Side-chain swaps in a minibinder against a Blastococcus DUF2267 protein

The target is a DUF2267 domain-containing protein from Blastococcus, possibly a single domain of it.

Target sequence: MAVSGTDAHPRQAWDAAVGRLLAEAAAAEARMSSLLRILAGVDGPAASAVLPREVPAMVGVVEDLLPVHIRDRRLLDDFRRWVHAVGRLCALRATVVHAVWELRPEDGGAVMHPAWSRADTGRHPMTPAELSRTTNAVARLLGPPSDDLLLRLDKAVPELGVFSHR

Starting minibinder: MKEIKKELIESFKDFRDHIEANFAFLEMILKHGKGDKEALKFFLKATIIDFERFIEELEEILKEVEKE

Computed backbone of the complex, before any changes:
Amino acid sequence: MAVSGTDAHPRQAWDAAVGRLLAEAAAAEARMSSLLRILAGVDGPAASAVLPREVPAMVGVVEDLLPVHIRDRRLLDDFRRWVHAVGRLCALRATVVHAVWELRPEDGGAVMHPAWSRADTGRHPMTPAELSRTTNAVARLLGPPSDDLLLRLDKAVPELGVFSHR
Amino acid sequence: MKEIKKELIESFKDFRDHIEANFAFLEMILKHGKGDKEALKFFLKATIIDFERFIEELEEILKEVEKE
Repeated sequence: MAVSGTDAHPRQAWDAAVGRLLAEAAAAEARMSSLLRILAGVDGPAASAVLPREVPAMVGVVEDLLPVHIRDRRLLDDFRRWVHAVGRLCALRATVVHAVWELRPEDGGAVMHPAWSRADTGRHPMTPAELSRTTNAVARLLGPPSDDLLLRLDKAVPELGVFSHR
Repeated sequence: MKEIKKELIESFKDFRDHIEANFAFLEMILKHGKGDKEALKFFLKATIIDFERFIEELEEILKEVEKE
């Protein structure tokens, strides 16, 4: 873990920012998968056989199922915002992990450049600070305010048994 | 009036937090040109909902002000 953002070598700061992004994205993806199982009413091995595993596909199914169960417009929109934030965090992960990043001495050594990328986005550099700021901003939408979403769902639609299928 | 001002502040804070996250993500997409259609869709859908919810909250607050 980087000791100080201002004193950390850019590579160390970058690696820390990537690590945080990966941890946040994995947690978000796990919570999305759990939500999907709840909404679909599928558990255990059957869930693995019939439900999508990739986040974009999970978002699509969840978006279709949410209005089937949730009649309260505000709760529905809060869930939609949460789902799209998970999608964005996972897309950011894909951007970062599908490229090889290097420091360029001619830019002062503080900026990461994608030397290679699966999707090749040209020569758009990124700083560790930009990655960290974006990750934190999106992850903040997935934290404490969203923790109440499952409680609100259980209250609004008790027949789903939100906390019975853990 | 005190309660109305509190509601207004809270509505703005919620909107600001969401829009800041959306904008940070948009900057990342634009700067790095991923061309990821799904990422752009997630951004647009979330942003539309954020604006719709904010407008609805302001309309409710305006009705409360008009009752004063």

All structures and changes in binding described here come from computation, not measurement.

The first mutant combines F43E and R53K on the binder's second helix. F43 grazes target R88, while R53 forms a salt bridge with target D78 and lies against the like-charged R74 and R81. Calculations indicate that the pair disfavors complex formation, so the starting design remains the current lead. E43 pairs with R88, but K53 loses D78 and R74, and binder F42 slips from target V59 and G87. These losses may outweigh the gain.

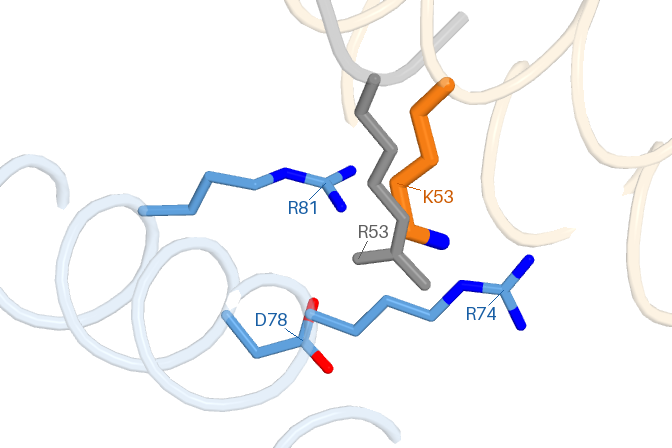
R53K beside target R74, D78 and R81, with the old side chain gray, the new one orange and target residues blue. The close-ups each come from a single predicted structure, whose polar contacts are dashed; the description keeps to bonds found in a majority of the models.

A46Q and E52R replace an alanine resting on target H84 and a glutamate paired with target R73. In predicted binding, the advantage goes to the current lead. Q46 reaches R81 and R88 as well as H84, but R52 gives up the salt bridge. Crowding at 46 or added positive charge near the target's arginines could be responsible.

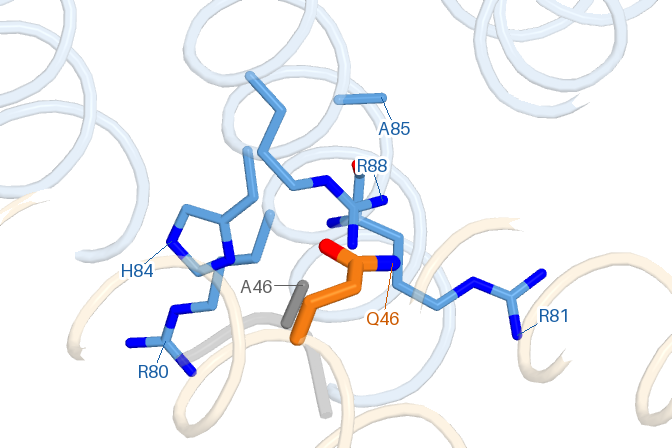
A46Q with target R80, R81, H84, A85 and R88.

I49Q alters an isoleucine lying against target D77, R80 and R81. If the binder acquires this swap, the complex is expected to be much less stable. Q49 hydrogen-bonds to the backbone of D77 but leaves both arginines. A polar amide probably suits their hydrocarbon stems poorly.

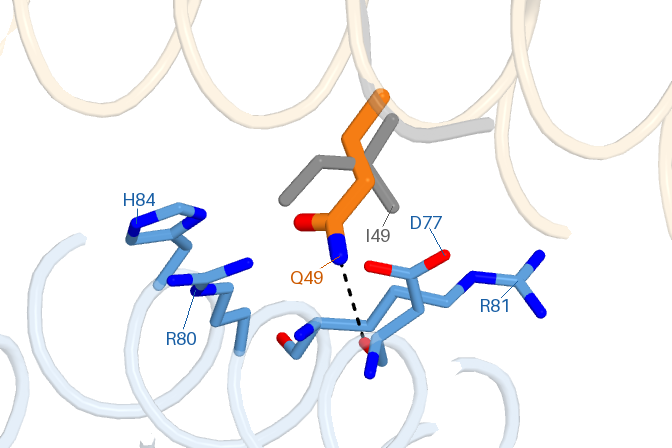
I49Q with target D77, R80, R81 and H84.

A39V and F42Y change an alanine that skims target A91 and a ring seated on target P56, V59, G87 and R88. In silico, affinity declines relative to the current lead. V39 makes no lasting contact, and Y42 trades P56 for H84. The hydroxyl may shift the ring, although the valine's effect cannot be separated.

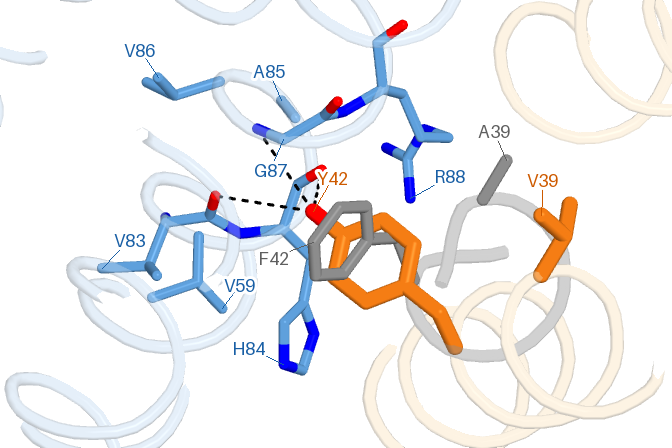
F42Y and A39V, with target V59 and V83 through R88.

F25Y accompanies G33Q. F25, on the first helix, rests on target R88 and A91, whereas the loop residue G33 has no steady partner. This mutant is predicted to bind far worse. Y25 loses A91, and Q33 only brushes target T95 and T121. Either a hydroxyl in a nonpolar site or the loss of a flexible loop glycine could be costly.

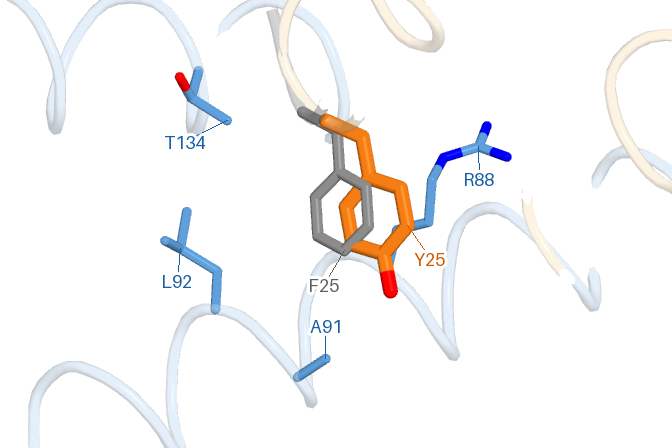
F25Y with target R88, A91, L92 and T134.

R53Q removes the charge that pairs with target D78 between R74 and R81. The calculations show this swap disfavoring the complex. Q53 hydrogen-bonds to D78 and R81, which suggests that neutral bonds do not replace the salt bridge, even with the repulsion relieved.

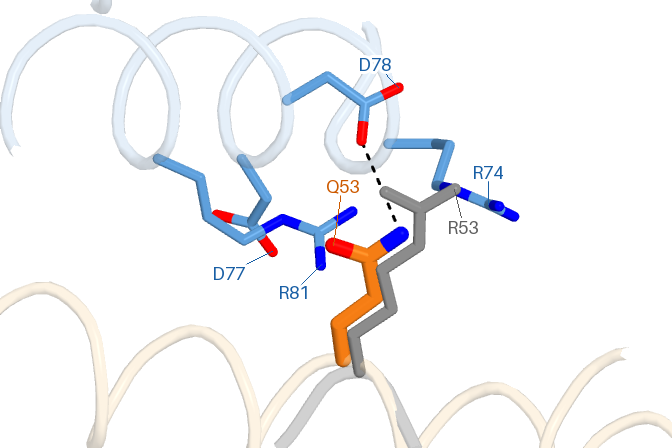
R53Q with target R74, D77, D78 and R81.

N22Y and E56R replace an asparagine hydrogen-bonded to target R88 and a glutamate at the fringe of target R73. The computed binding comparison favors the current lead by a wide margin. No reliable bound arrangement emerges, so a bulky ring at 22 and charge repulsion at 56 are only possible causes.

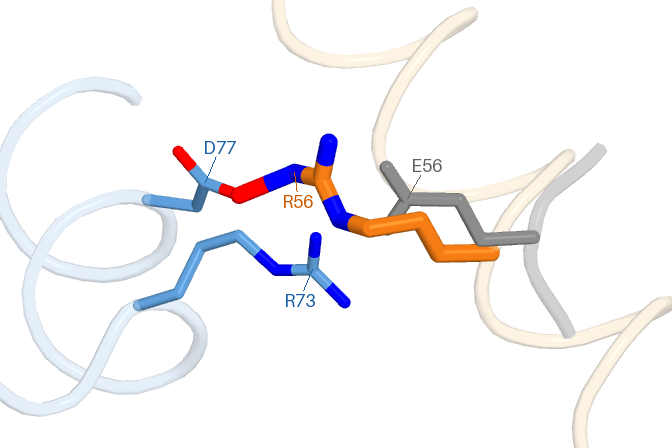
E56R with target R73 and D77.

H18F alters a histidine that hydrogen-bonds to target R81 and leans on both R81 and L141. With this swap, the modelled complex becomes far less stable. Its geometry is too uncertain to read, but phenylalanine cannot make that hydrogen bond, which is plausibly the problem.

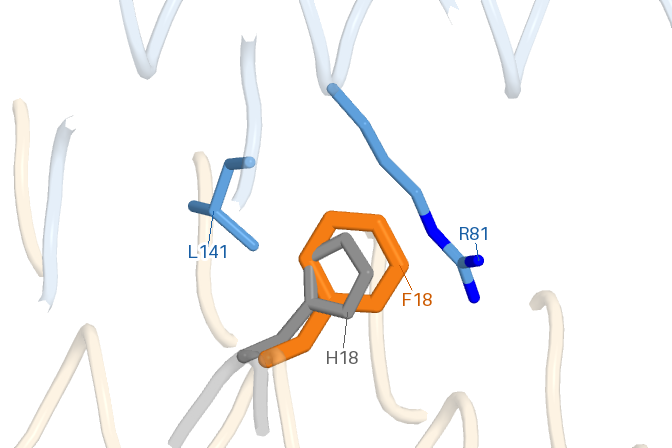
H18F with target R81 and L141.

E27Y is paired with D50N. E27 makes glancing contact with target R133, and D50 forms a salt bridge with target R81. Computed affinity falls below that of the current lead. Y27 merely skirts target E130, and N50 hardly meets R81. The lost charge pair is the likelier cause, though it is not tested alone.

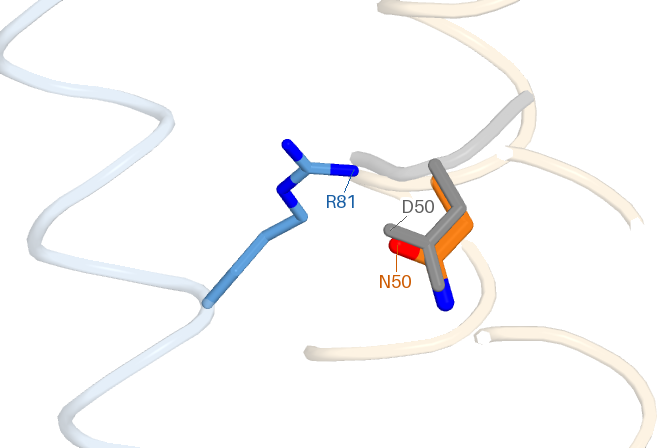
D50N with target R81.

M28F changes a first-helix methionine lying among target L92, M126, E130 and T134. The mutant is predicted to bind better and becomes the current lead. F28 exchanges E130 for T95, and binder F25 now also reaches target V138. A broad, rigid ring appears to fill this largely nonpolar hollow better than a flexible chain.

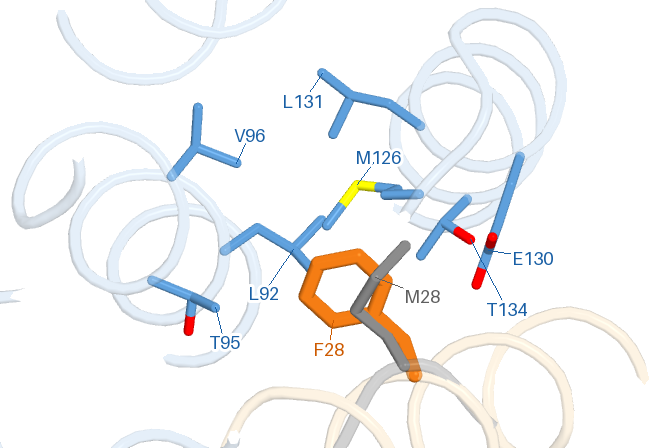
M28F with target L92, T95, V96, M126, E130, L131 and T134.

N22F and K45R replace the asparagine bonded to target R88 and a lysine that pairs with target E63 and rests on H84. Calculations indicate that they strongly disfavor complex formation. The binder cannot be placed with confidence. Since R45 keeps its charge and the earlier ring at 22 accompanied a similar result, suspicion falls on F22.

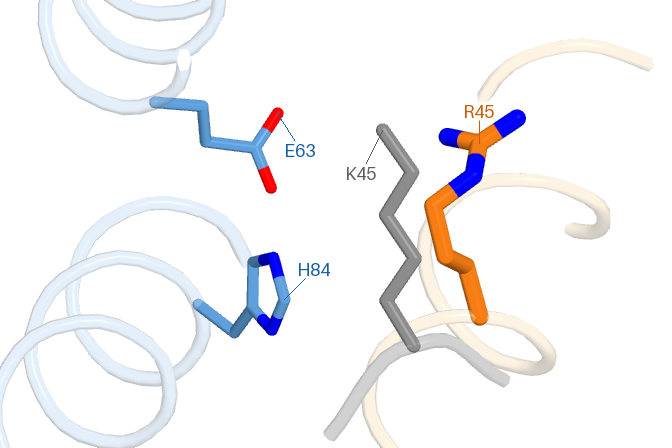
K45R with target E63 and H84.

E52M alters a glutamate that, in the current lead, only grazes target R73. The predicted binding comparison is a tie, and the swap is not kept. M52 is equally peripheral, so this position probably contributes little here.

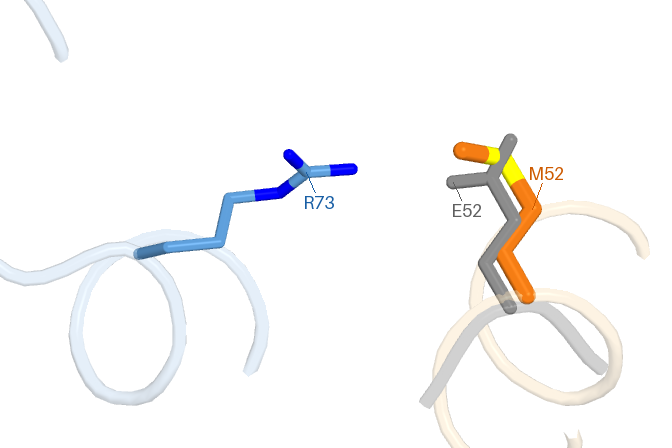
E52M with target R73.

A46G is combined with R53K. A46 rests on target H84, while R53 pairs with target D78 close to R74 and R81. With both swaps, the complex is expected to be more stable, and both join F28 in the current lead. K53 keeps D78 with less exposure to R74, G46 scarcely touches the target, and the backbone of binder F42 gains a hydrogen bond to target R88. Closer approach or reduced repulsion may help, but neither swap is isolated, and R53K also appeared in a weaker mutant that lacked the D78 bridge.

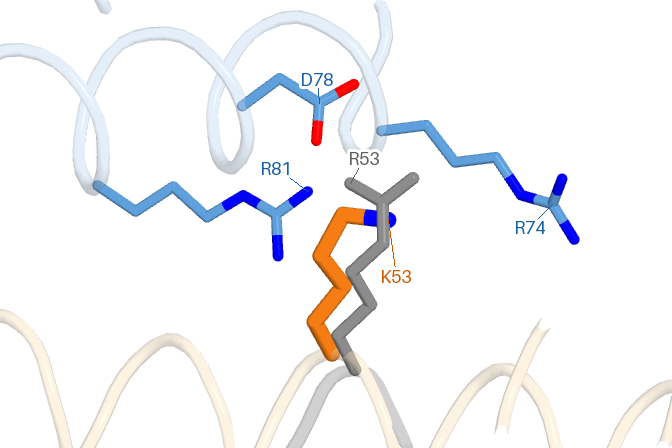
R53K with target R74, D78 and R81.

H32A truncates a histidine that lies against target H124, M126 and E130, hydrogen-bonding to E130 and the backbone of H124. In silico, affinity drops sharply. A32 has only faint contacts with target T95, T121 and M126. The histidine seems to fasten the end of the first helix to the target's loop through both shape and polarity.

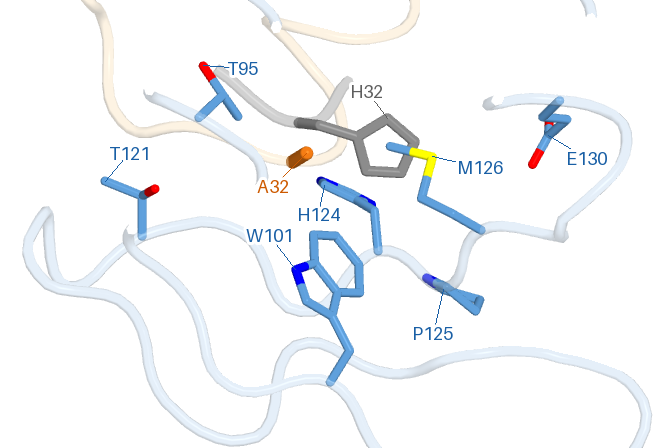
H32A with target T95, W101, T121, H124, P125, M126 and E130.

K45G and I49A shorten the lysine paired with target E63 and the isoleucine on target D77, R80 and R81. The mutant is predicted to bind about as well, leaving the current lead unchanged. The E63 bridge disappears, but A49 retains both arginines and binder E52 pairs with R80, perhaps compensating. Set against I49Q, this suggests that nonpolar character matters more than size at 49.

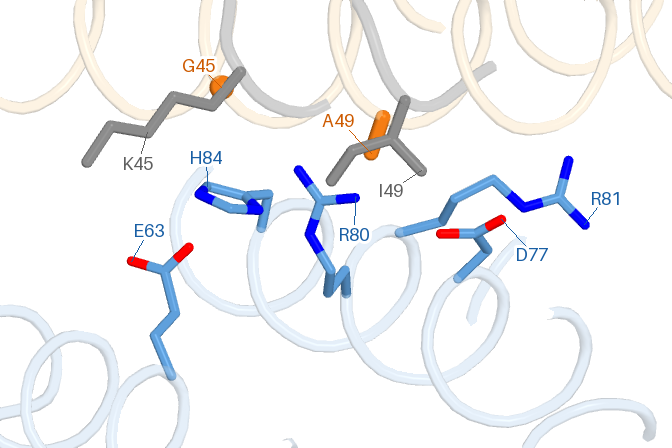
I49A and K45G with target E63, D77, R80, R81 and H84.

A24L and I49A change an alanine bordering target T134 and A137 and the same isoleucine on D77, R80 and R81. Calculations find the pair roughly neutral toward complex formation, and it is not adopted. L24 reaches target R133, apparently to little net effect, while A49 again holds R80 and R81.

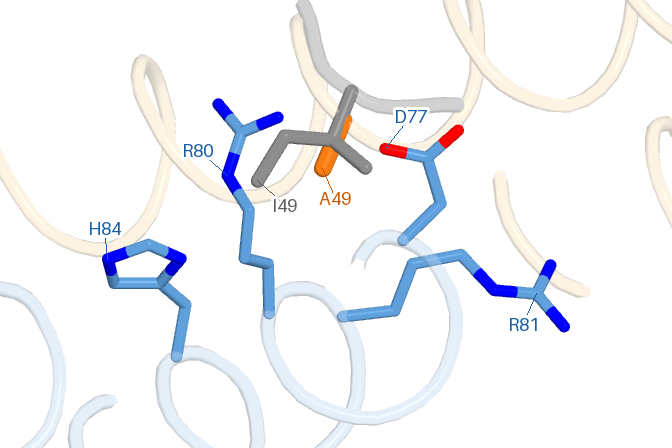
I49A with target D77, R80, R81 and H84.

F25M and F43M replace one ring seated on target R88, A91 and V138 and another that brushes R88. In predicted binding, the current lead has a large advantage. M25 trades V138 for L92, binder F28 loses target L131 and T134, and M43 stays marginal. F25 may brace the neighboring ring, although F43 could also support the binder's own fold.

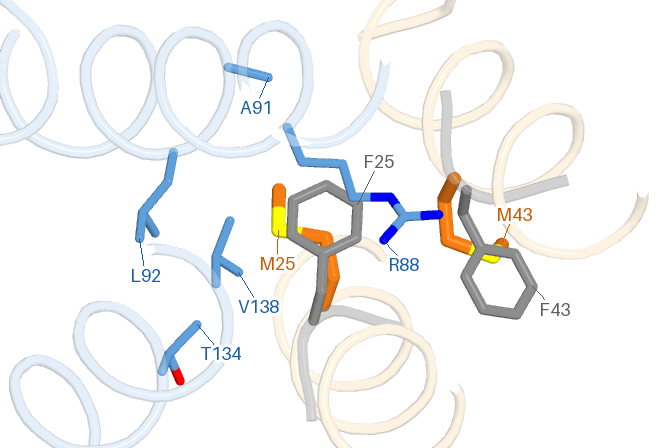
F25M and F43M with target R88, A91, L92, T134 and V138.

A24S and E56Q alter the alanine near target T134 and A137 and a glutamate that now pairs with target R73 beside the like-charged D77. With these swaps, the modelled complex is about as stable as before, so the current lead stands. S24 remains peripheral, and Q56 sheds both attraction and repulsion, which may cancel.

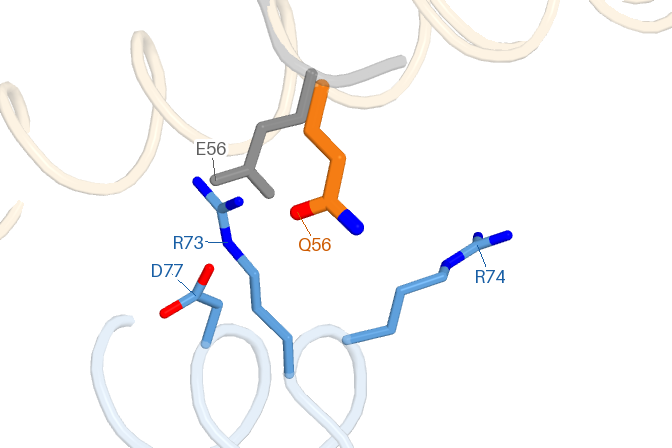
E56Q with target R73, R74 and D77.

The best design overall carries M28F, A46G and R53K, and is predicted, with a confidently modelled interface, to bind far better than the starting design.

Final minibinder: MKEIKKELIESFKDFRDHIEANFAFLEFILKHGKGDKEALKFFLKGTIIDFEKFIEELEEILKEVEKE

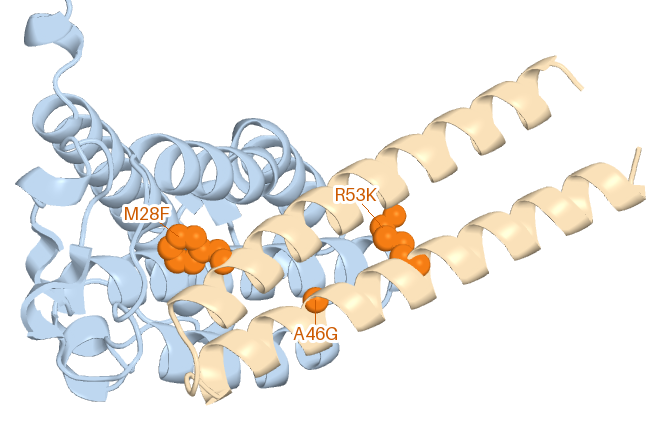
The final complex, with the target pale blue, the binder pale orange and the changed side chains as orange spheres.

The predictions favor a binder that covers the target's nonpolar surface with phenylalanines: F28 in the hollow around L92, T95, M126, L131 and T134, F25 on R88, A91 and V138, and probably F42 on P56, V59 and G87. Around these they favor hydrogen-bonding side chains, with binder H32 at target H124 and E130, H18 at R81 and, less certainly, N22 at R88. Along the second helix, the preferred arrangement is a nonpolar residue at 49, an acid at 50 facing target R81, and a positive charge at 53 facing target D78, best seen as lysine together with glycine at 46.

Binder positions 24, 45, 52 and 56 tolerate some swaps, mostly tested in pairs. The predictions argue against phenylalanine at 18, alanine at 32 and glutamine at 49 or 53. On evidence from paired swaps, they also discourage rings at 22, replacing F25, and new arginines facing the target's own.